Researcher: The target is the thiol:disulfide interchange protein DsbD N-terminal domain-containing protein from Oceanicaulis.

Target sequence: MRGNMVMSGSMSVRGGAAAVACAAAISAAAHAQPVNVEVVAPESVAPGTPFEIEVRVELERGWYLYAPTGVNAGQGLVETSVSMRDHEYAQFADARFPEPISFGAYDILTGEVVSLFQPVRFHPRTPSGDMLIRGMVEYQTCDGDTCLPPIEHPIRVLLRVED

Starting binder: QLSPEQGARLFKQVKEAVAKEVPEYAKKEFYWMPNMKNEKKAMYHFKDKETGEYEQVDAEFEGDVLKLKLKDGGKEKEIEVRREDQ

The predicted pose of the binder on its target:
Amino acid sequence: MRGNMVMSGSMSVRGGAAAVACAAAISAAAHAQPVNVEVVAPESVAPGTPFEIEVRVELERGWYLYAPTGVNAGQGLVETSVSMRDHEYAQFADARFPEPISFGAYDILTGEVVSLFQPVRFHPRTPSGDMLIRGMVEYQTCDGDTCLPPIEHPIRVLLRVED
Amino acid sequence: QLSPEQGARLFKQVKEAVAKEVPEYAKKEFYWMPNMKNEKKAMYHFKDKETGEYEQVDAEFEGDVLKLKLKDGGKEKEIEVRREDQ
């Protein structure tokens, strides 16, 4: 146990801190999150009309993600990726990523906002109605001094298919 | 600083050394967490694919030698990997 409830200490730390963790259930992580993810999509789309789901990754100054160039993954880092769950009526093209920047031995994505775009199209004969599109964005972030464990952030988009 | 090729070789060497010395860790997912401001330090993340349990392991360079301290049956075991200049 560590992170927002228990300091990342050695296994030999044996404090009786259980009561403190319970009483402070309001997450301290809300104070120091270097990354915020927002998923943006149209409220409605016509069948057959291409659109994009935008994954906006907001970064605090000095933090960055690893670009999906293969260079980082070969060194054991987790590269940014978007994966979509199969859907009966939707088709997904490859996600688009911003141009990477070289930083030391790595290819990174940086900026106040890193926008990823997931192309989507419903089949032309898709019936009208509410549709739930699901997927995942995975990333690992660092600020050059501290690296965080990889995170999988769910994509859940409810939108209406209509003419 | 390491080139991307040197980094990839080092990661492969560490994976091989762990598999040889502590086979239980070789079954886990394996991530490197570099420290760009202190090039002598790094951290590795080992995650059990079935349970989701994880362990962070400190690593340090002494010259060209990367040292990792892993637990093998409750006892600390140190693994050493010499990085290559090429």

Modeller: All structures and binding outcomes here are computed predictions, not measurements.

Researcher: The first trial makes p.Ser3Thr and p.Met36Gln, both in binder loops. What happens?

Modeller: The starting design has no reliable placement on the target, so neither residue has known partners. The ranking stays about level. The variant is equally unplaced, and the start remains the running best.

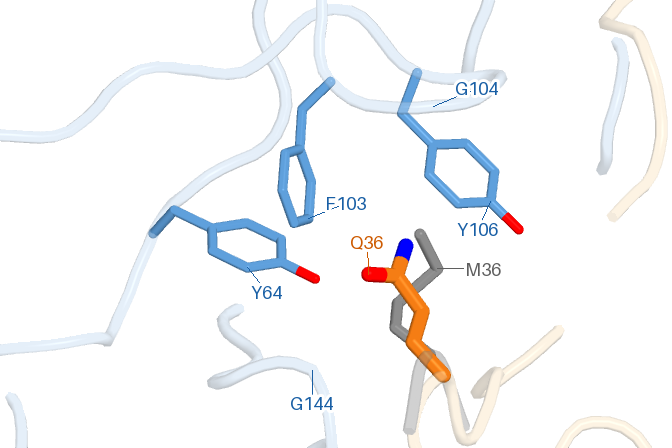
Binder change p.Met36Gln near target Phe103, Tyr106 and Gly144, with the old side chain gray, the new one orange and target residues blue. In every panel, a dashed line is a polar contact in that particular model; a bond that most other predictions lack is treated as absent in the text.

Researcher: What about p.Gly7Ser in the first helix, with p.Met36Arg?

Modeller: The pair ranks lower. There is still no trustworthy pose to explain why.

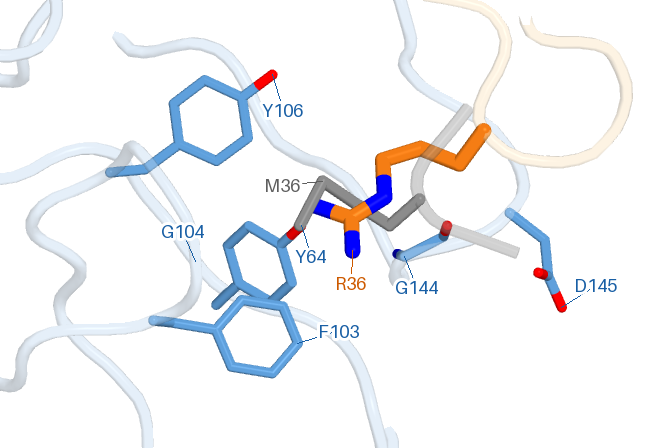
Change p.Met36Arg near target Phe103, Tyr106 and Asp145.

Researcher: And p.Tyr31Arg with p.Gln56Asn, in the first and third strands?

Modeller: This comes out behind in the prediction, again without a settled position from which to read contacts.

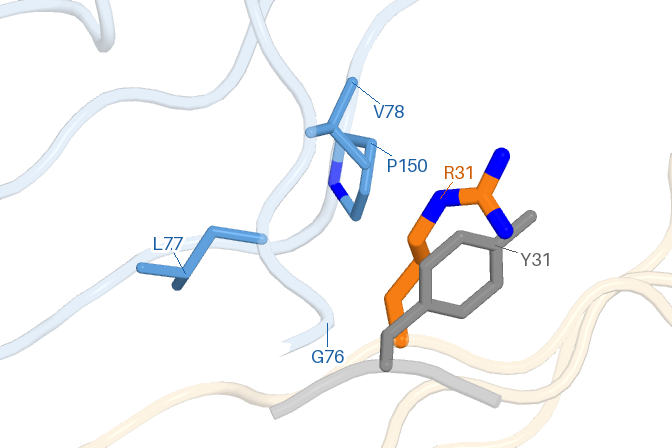
Change p.Tyr31Arg near target Val78 and Pro150.

Researcher: Suppose p.Gly7Asn goes in alone, where the helix has no side chain.

Modeller: Predicted affinity rises, and this becomes the running best. The binder now has a credible pose, with Asn7 resting against target Gln75 and hydrogen-bonding to it. Amides can both donate and accept hydrogen bonds, so this pairing plausibly anchors the helix.

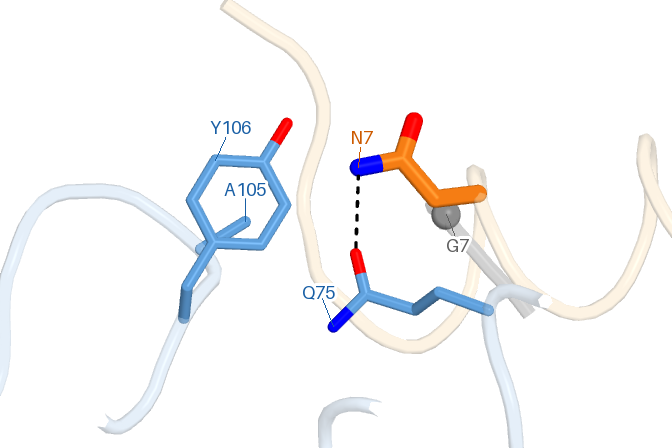
Change p.Gly7Asn near target Gln75, Ala105 and Tyr106.

Researcher: Next is p.Tyr31Ile. What does the tyrosine touch?

Modeller: It lies against target Val78 and Pro150. The swap makes little predicted difference and is not kept. Isoleucine covers the same nonpolar pair. Elsewhere, hydrogen bonds form to target Tyr106, Gly144 and Asp145 while packing on Leu77 and Leu148 is lost, so gains may offset losses.

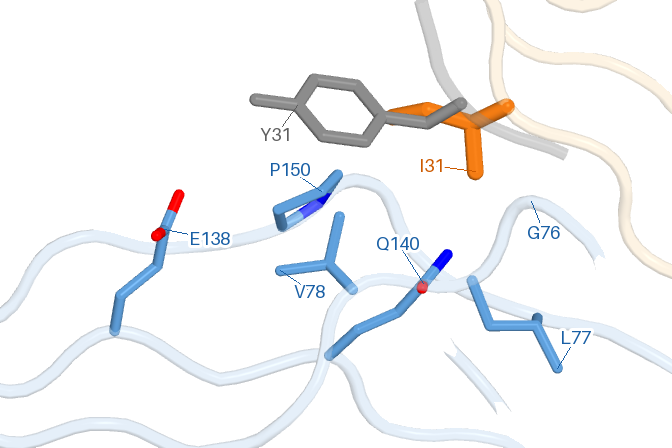
Change p.Tyr31Ile near target Val78, Gln140 and Pro150.

Researcher: How about p.Phe11Asn with p.Met33Val?

Modeller: Phe11, in the first helix, covers target Gln75 and Gly76, while Met33, in the first strand, meets Cys147 and Leu148. The variant is far less likely to bind, by the model. Its pose becomes uncertain. Trading a broad ring for a small polar group could remove important packing, but the valine may also contribute.

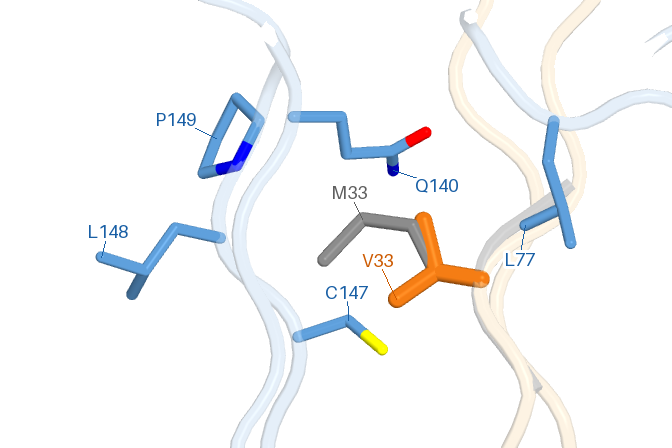
Change p.Met33Val near target Cys147 and Leu148.

Researcher: Then p.Pro34Tyr and p.Lys37Arg?

Modeller: Strand residue Pro34 contacts target Leu77 and Cys147, and loop residue Lys37 forms a salt bridge with Asp145. The design ranks lower and loses its defined placement. Arginine keeps the charge, so I suspect the bulky tyrosine, though the changes are not separated.

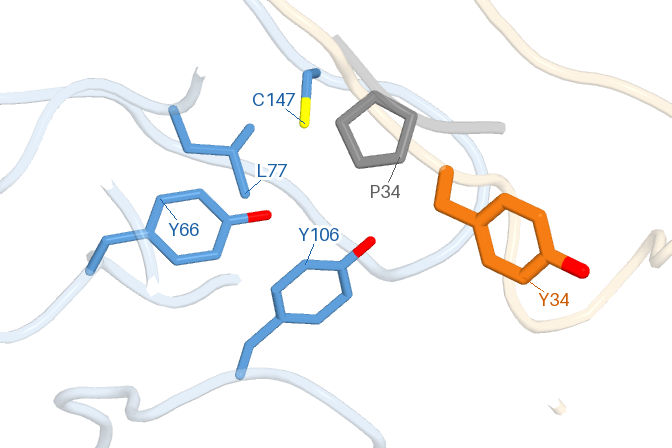
Change p.Pro34Tyr near target Leu77, Tyr106 and Cys147.

Researcher: What does p.Gln1Phe do at the binder's tip?

Modeller: Gln1 only grazes target Gly104 and Ala105. With phenylalanine, the design is expected to be a weaker binder. No dependable pose remains, which such a faint original contact does not explain.

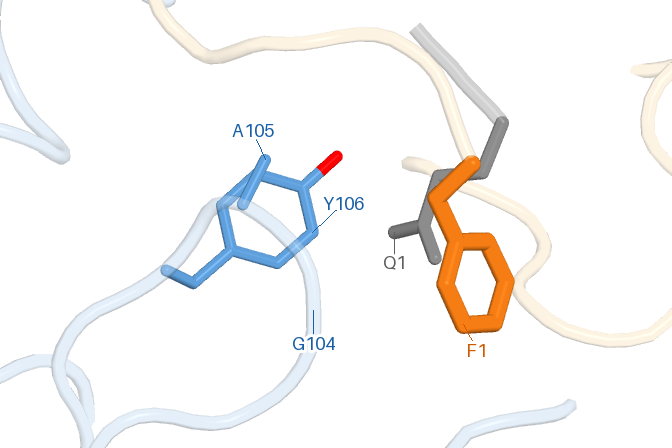
Change p.Gln1Phe near target Gly104, Ala105 and Tyr106.

Researcher: And p.Leu2Glu next door?

Modeller: Leu2 brushes target Ala105. Predicted affinity is essentially unchanged, so the running best stands. Glutamate makes the same glancing contact, suggesting this position is mostly exposed to water.

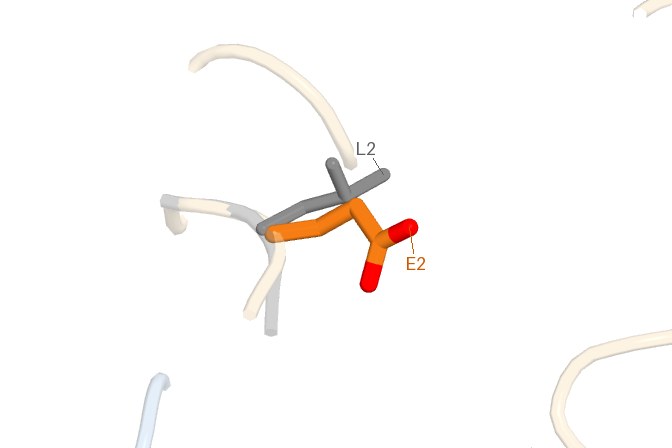
Change p.Leu2Glu, with no target residue close enough to draw.

Researcher: Now p.Trp32Met and p.Met33Ala, together in the first strand.

Modeller: Trp32 lies across target Gln75, Gly76 and Leu77, with a backbone hydrogen bond to Gly76. Met33 touches Cys147 and Leu148. The pair comes out far ahead in the prediction and becomes the running best.

Met32 retains the backbone bond and the packing on Gly76 and Leu77, while Ala33 keeps Cys147. Binder Pro34 loses Cys147, but the following loop gains hydrogen bonds: Asn35 to target Asp145, and the backbones of Met36 and Lys37 to that of Gly144. Smaller side chains may let the strand and loop seat better, although neither change can take the credit alone.

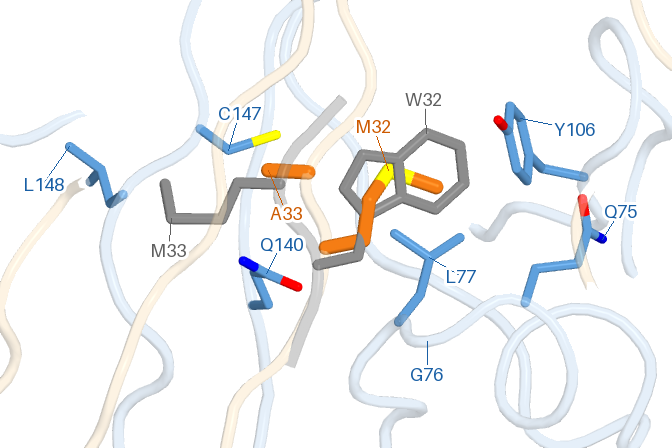
Changes p.Trp32Met and p.Met33Ala near target Gly76, Leu77 and Cys147.

Researcher: Does p.Ala17Thr, in the first helix, matter?

Modeller: Ala17 has no lasting contact with the target. The design ranks about the same, and the change is dropped. Threonine finds no partner either.

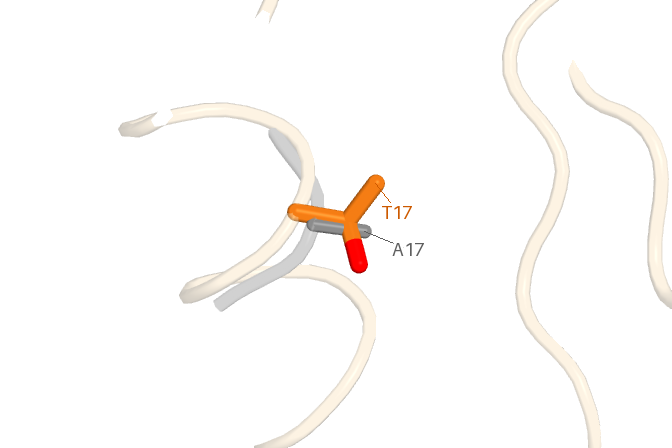
Change p.Ala17Thr, with no target residue close enough to draw.

Researcher: What about removing a loop charge with p.Glu24Gln?

Modeller: Glu24 also sits off the interface. The prediction hardly moves, so glutamate stays. Glutamine likewise makes no regular contact, and the charge seems unimportant.

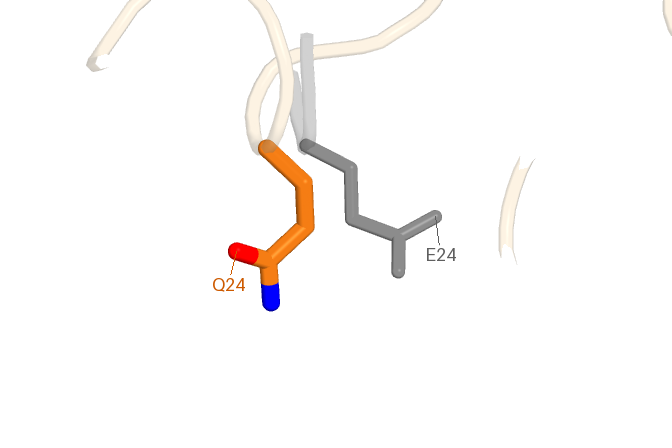
Change p.Glu24Gln, with no target residue close enough to draw.

Researcher: And p.Tyr31Phe?

Modeller: In the running best, Tyr31 touches only target Val78. This trial comes out level and is not carried forward. Phenylalanine keeps that contact, so the hydroxyl appears dispensable.

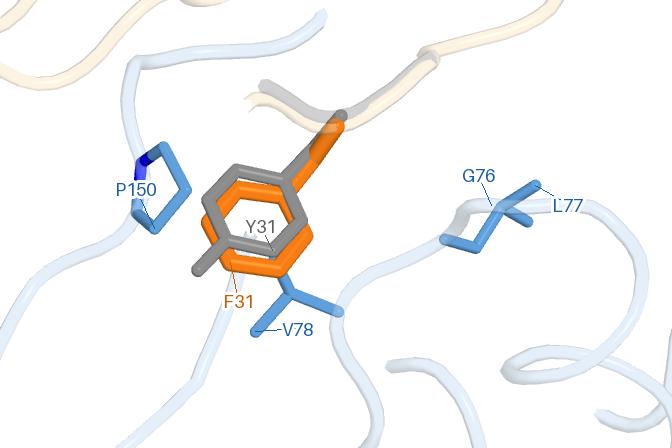
Change p.Tyr31Phe near target Val78 and Pro150.

Researcher: How does p.Gln56His fare in the third strand?

Modeller: Gln56 skims target Cys147 and Pro149. Predicted affinity falls. Histidine settles against Pro149, but binder Met32 loses Leu77. The ring may gain its own contact by shifting a more valuable one.

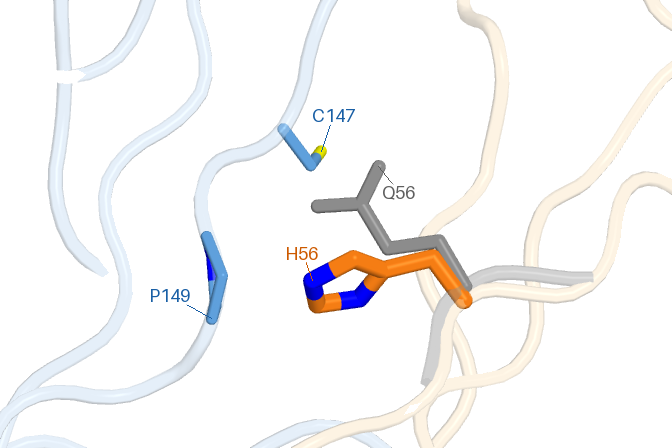
Change p.Gln56His near target Cys147 and Pro149.

Researcher: Suppose p.Tyr31Ile returns, now beside binder Met32 and Ala33.

Modeller: The tyrosine still meets just target Val78. This time the design ranks higher and becomes the running best. Ile31 reaches both Val78 and Pro150. Binder Met32 gains a backbone hydrogen bond to target Gln140, Asn35 rests on Asp145, and His45 bonds to the backbone of Cys147. Earlier, tyrosine already reached Pro150, so isoleucine may help only now because it restores that contact.

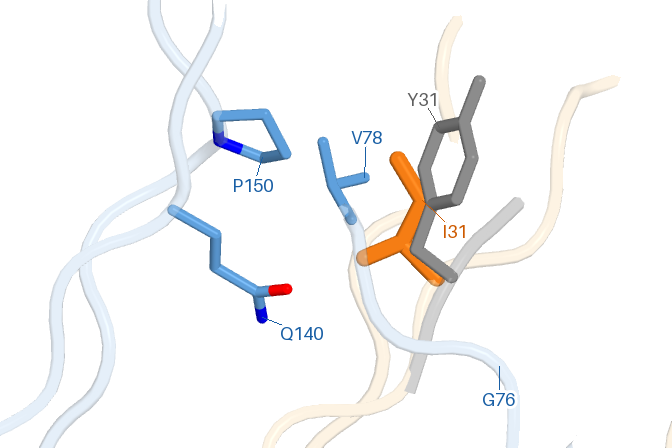
Change p.Tyr31Ile near target Val78, Gln140 and Pro150.

Researcher: Next, p.Glu29Ile and p.Met43Gln, in the first and second strands?

Modeller: Glu29 has no consistent partner, and Met43 lightly touches target Cys147. The variant is less likely to bind, by the model. Ile29 stays off the target and Gln43 keeps the faint touch, so contacts offer no explanation.

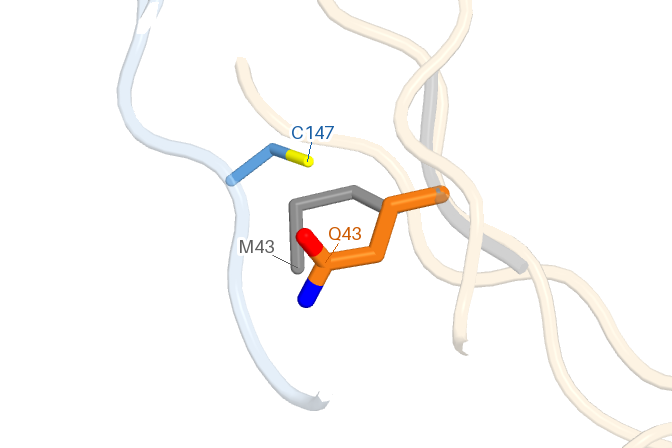
Change p.Met43Gln near target Cys147.

Researcher: What about p.Gln1Lys with p.Phe11Glu?

Modeller: Gln1 now rests on target Gly104, and Phe11 still covers Gln75 and Gly76. Predicted affinity falls sharply, and the pose is no longer reliable. Burying a charge where the ring sat would probably be costly. Both polar replacements of Phe11 accompany large drops, though each comes with another change.

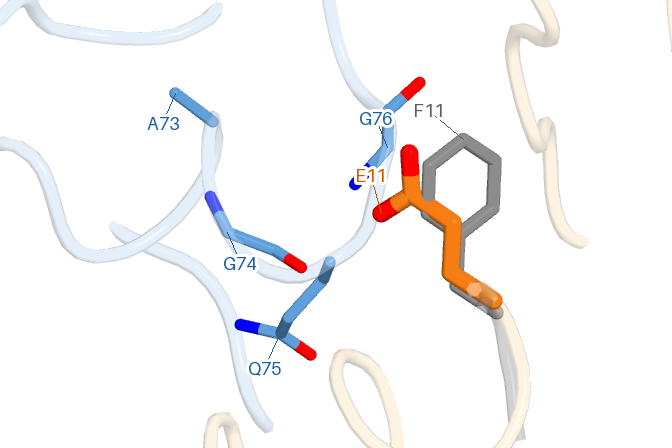
Change p.Phe11Glu, laid onto the earlier design's pose, near target Gln75 and Gly76.

Researcher: And p.Glu24Gln, p.Phe30Ile and p.Met43Gln together?

Modeller: Glu24 is clear of the target, Phe30 in the first strand grazes target Gly76, and Met43 grazes Cys147. The result is expected to be a stronger binder and becomes the running best.

Gln24 remains clear, Ile30 still grazes Gly76, and Gln43 has no steady partner. Binder His45 trades its hydrogen bond to Cys147 for packing against it. The other two changes appeared in level or lower-ranked trials, which hints at Ile30, but it is never tested alone and the contacts explain little.

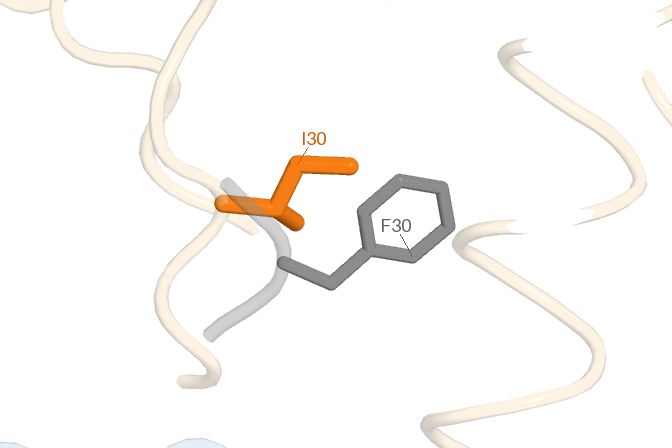
Change p.Phe30Ile, with no target residue close enough to draw.

Researcher: Which design is best overall?

Modeller: That one. It carries p.Gly7Asn, p.Glu24Gln, p.Phe30Ile, p.Tyr31Ile, p.Trp32Met, p.Met33Ala and p.Met43Gln, and ranks far above the start, with a confidently predicted interface.

Final binder: QLSPEQNARLFKQVKEAVAKEVPQYAKKEIIMAPNMKNEKKAQYHFKDKETGEYEQVDAEFEGDVLKLKLKDGGKEKEIEVRREDQ

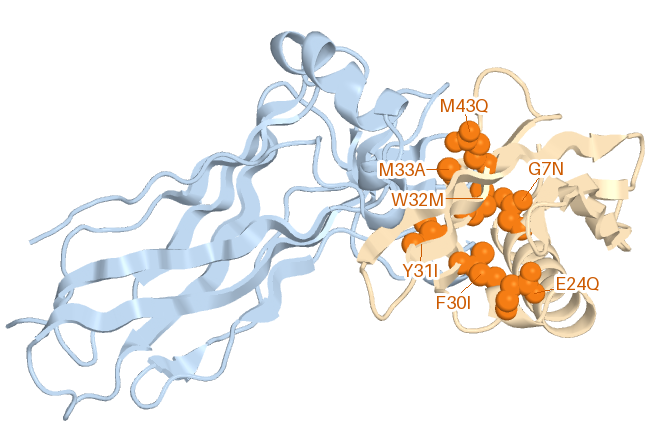
The final complex, with the target pale blue, the binder pale orange and side chains that differ from the start as orange spheres.

Researcher: So what does this target want from a binder?

Modeller: In the binder's first helix, the predictions favor an amide at position 7 to bond with target Gln75, and a broad nonpolar ring at 11 over Gln75 and Gly76. Binder Pro4 adds packing on target Val71 and Ala105.

Along the first strand, they favor modest nonpolar side chains: Ile31 on target Val78 and Pro150, Met32 on Gly76, Leu77 and Tyr106, Ala33 on Cys147, and Pro34 on Leu77 and Tyr106. Backbone hydrogen bonds from Met32 to target Gly76 and Gln140 help position this strand.

In the following loop, polar Asn35 bonds to target Asp145, nonpolar Met36 lies against Phe103 and Tyr106, and the backbones of Met36 and Lys37 bond to Gly144. On the other strands, the rings of binder His45 and Tyr54 cover target Cys147, Pro149 and Pro150, and positively charged Lys47 pairs with Glu152, though these three are never varied.

The predictions disfavor phenylalanine at binder position 1 and histidine at 56. On the evidence of paired changes, they also argue against polar or charged residues at 11 and a bulky ring at 34.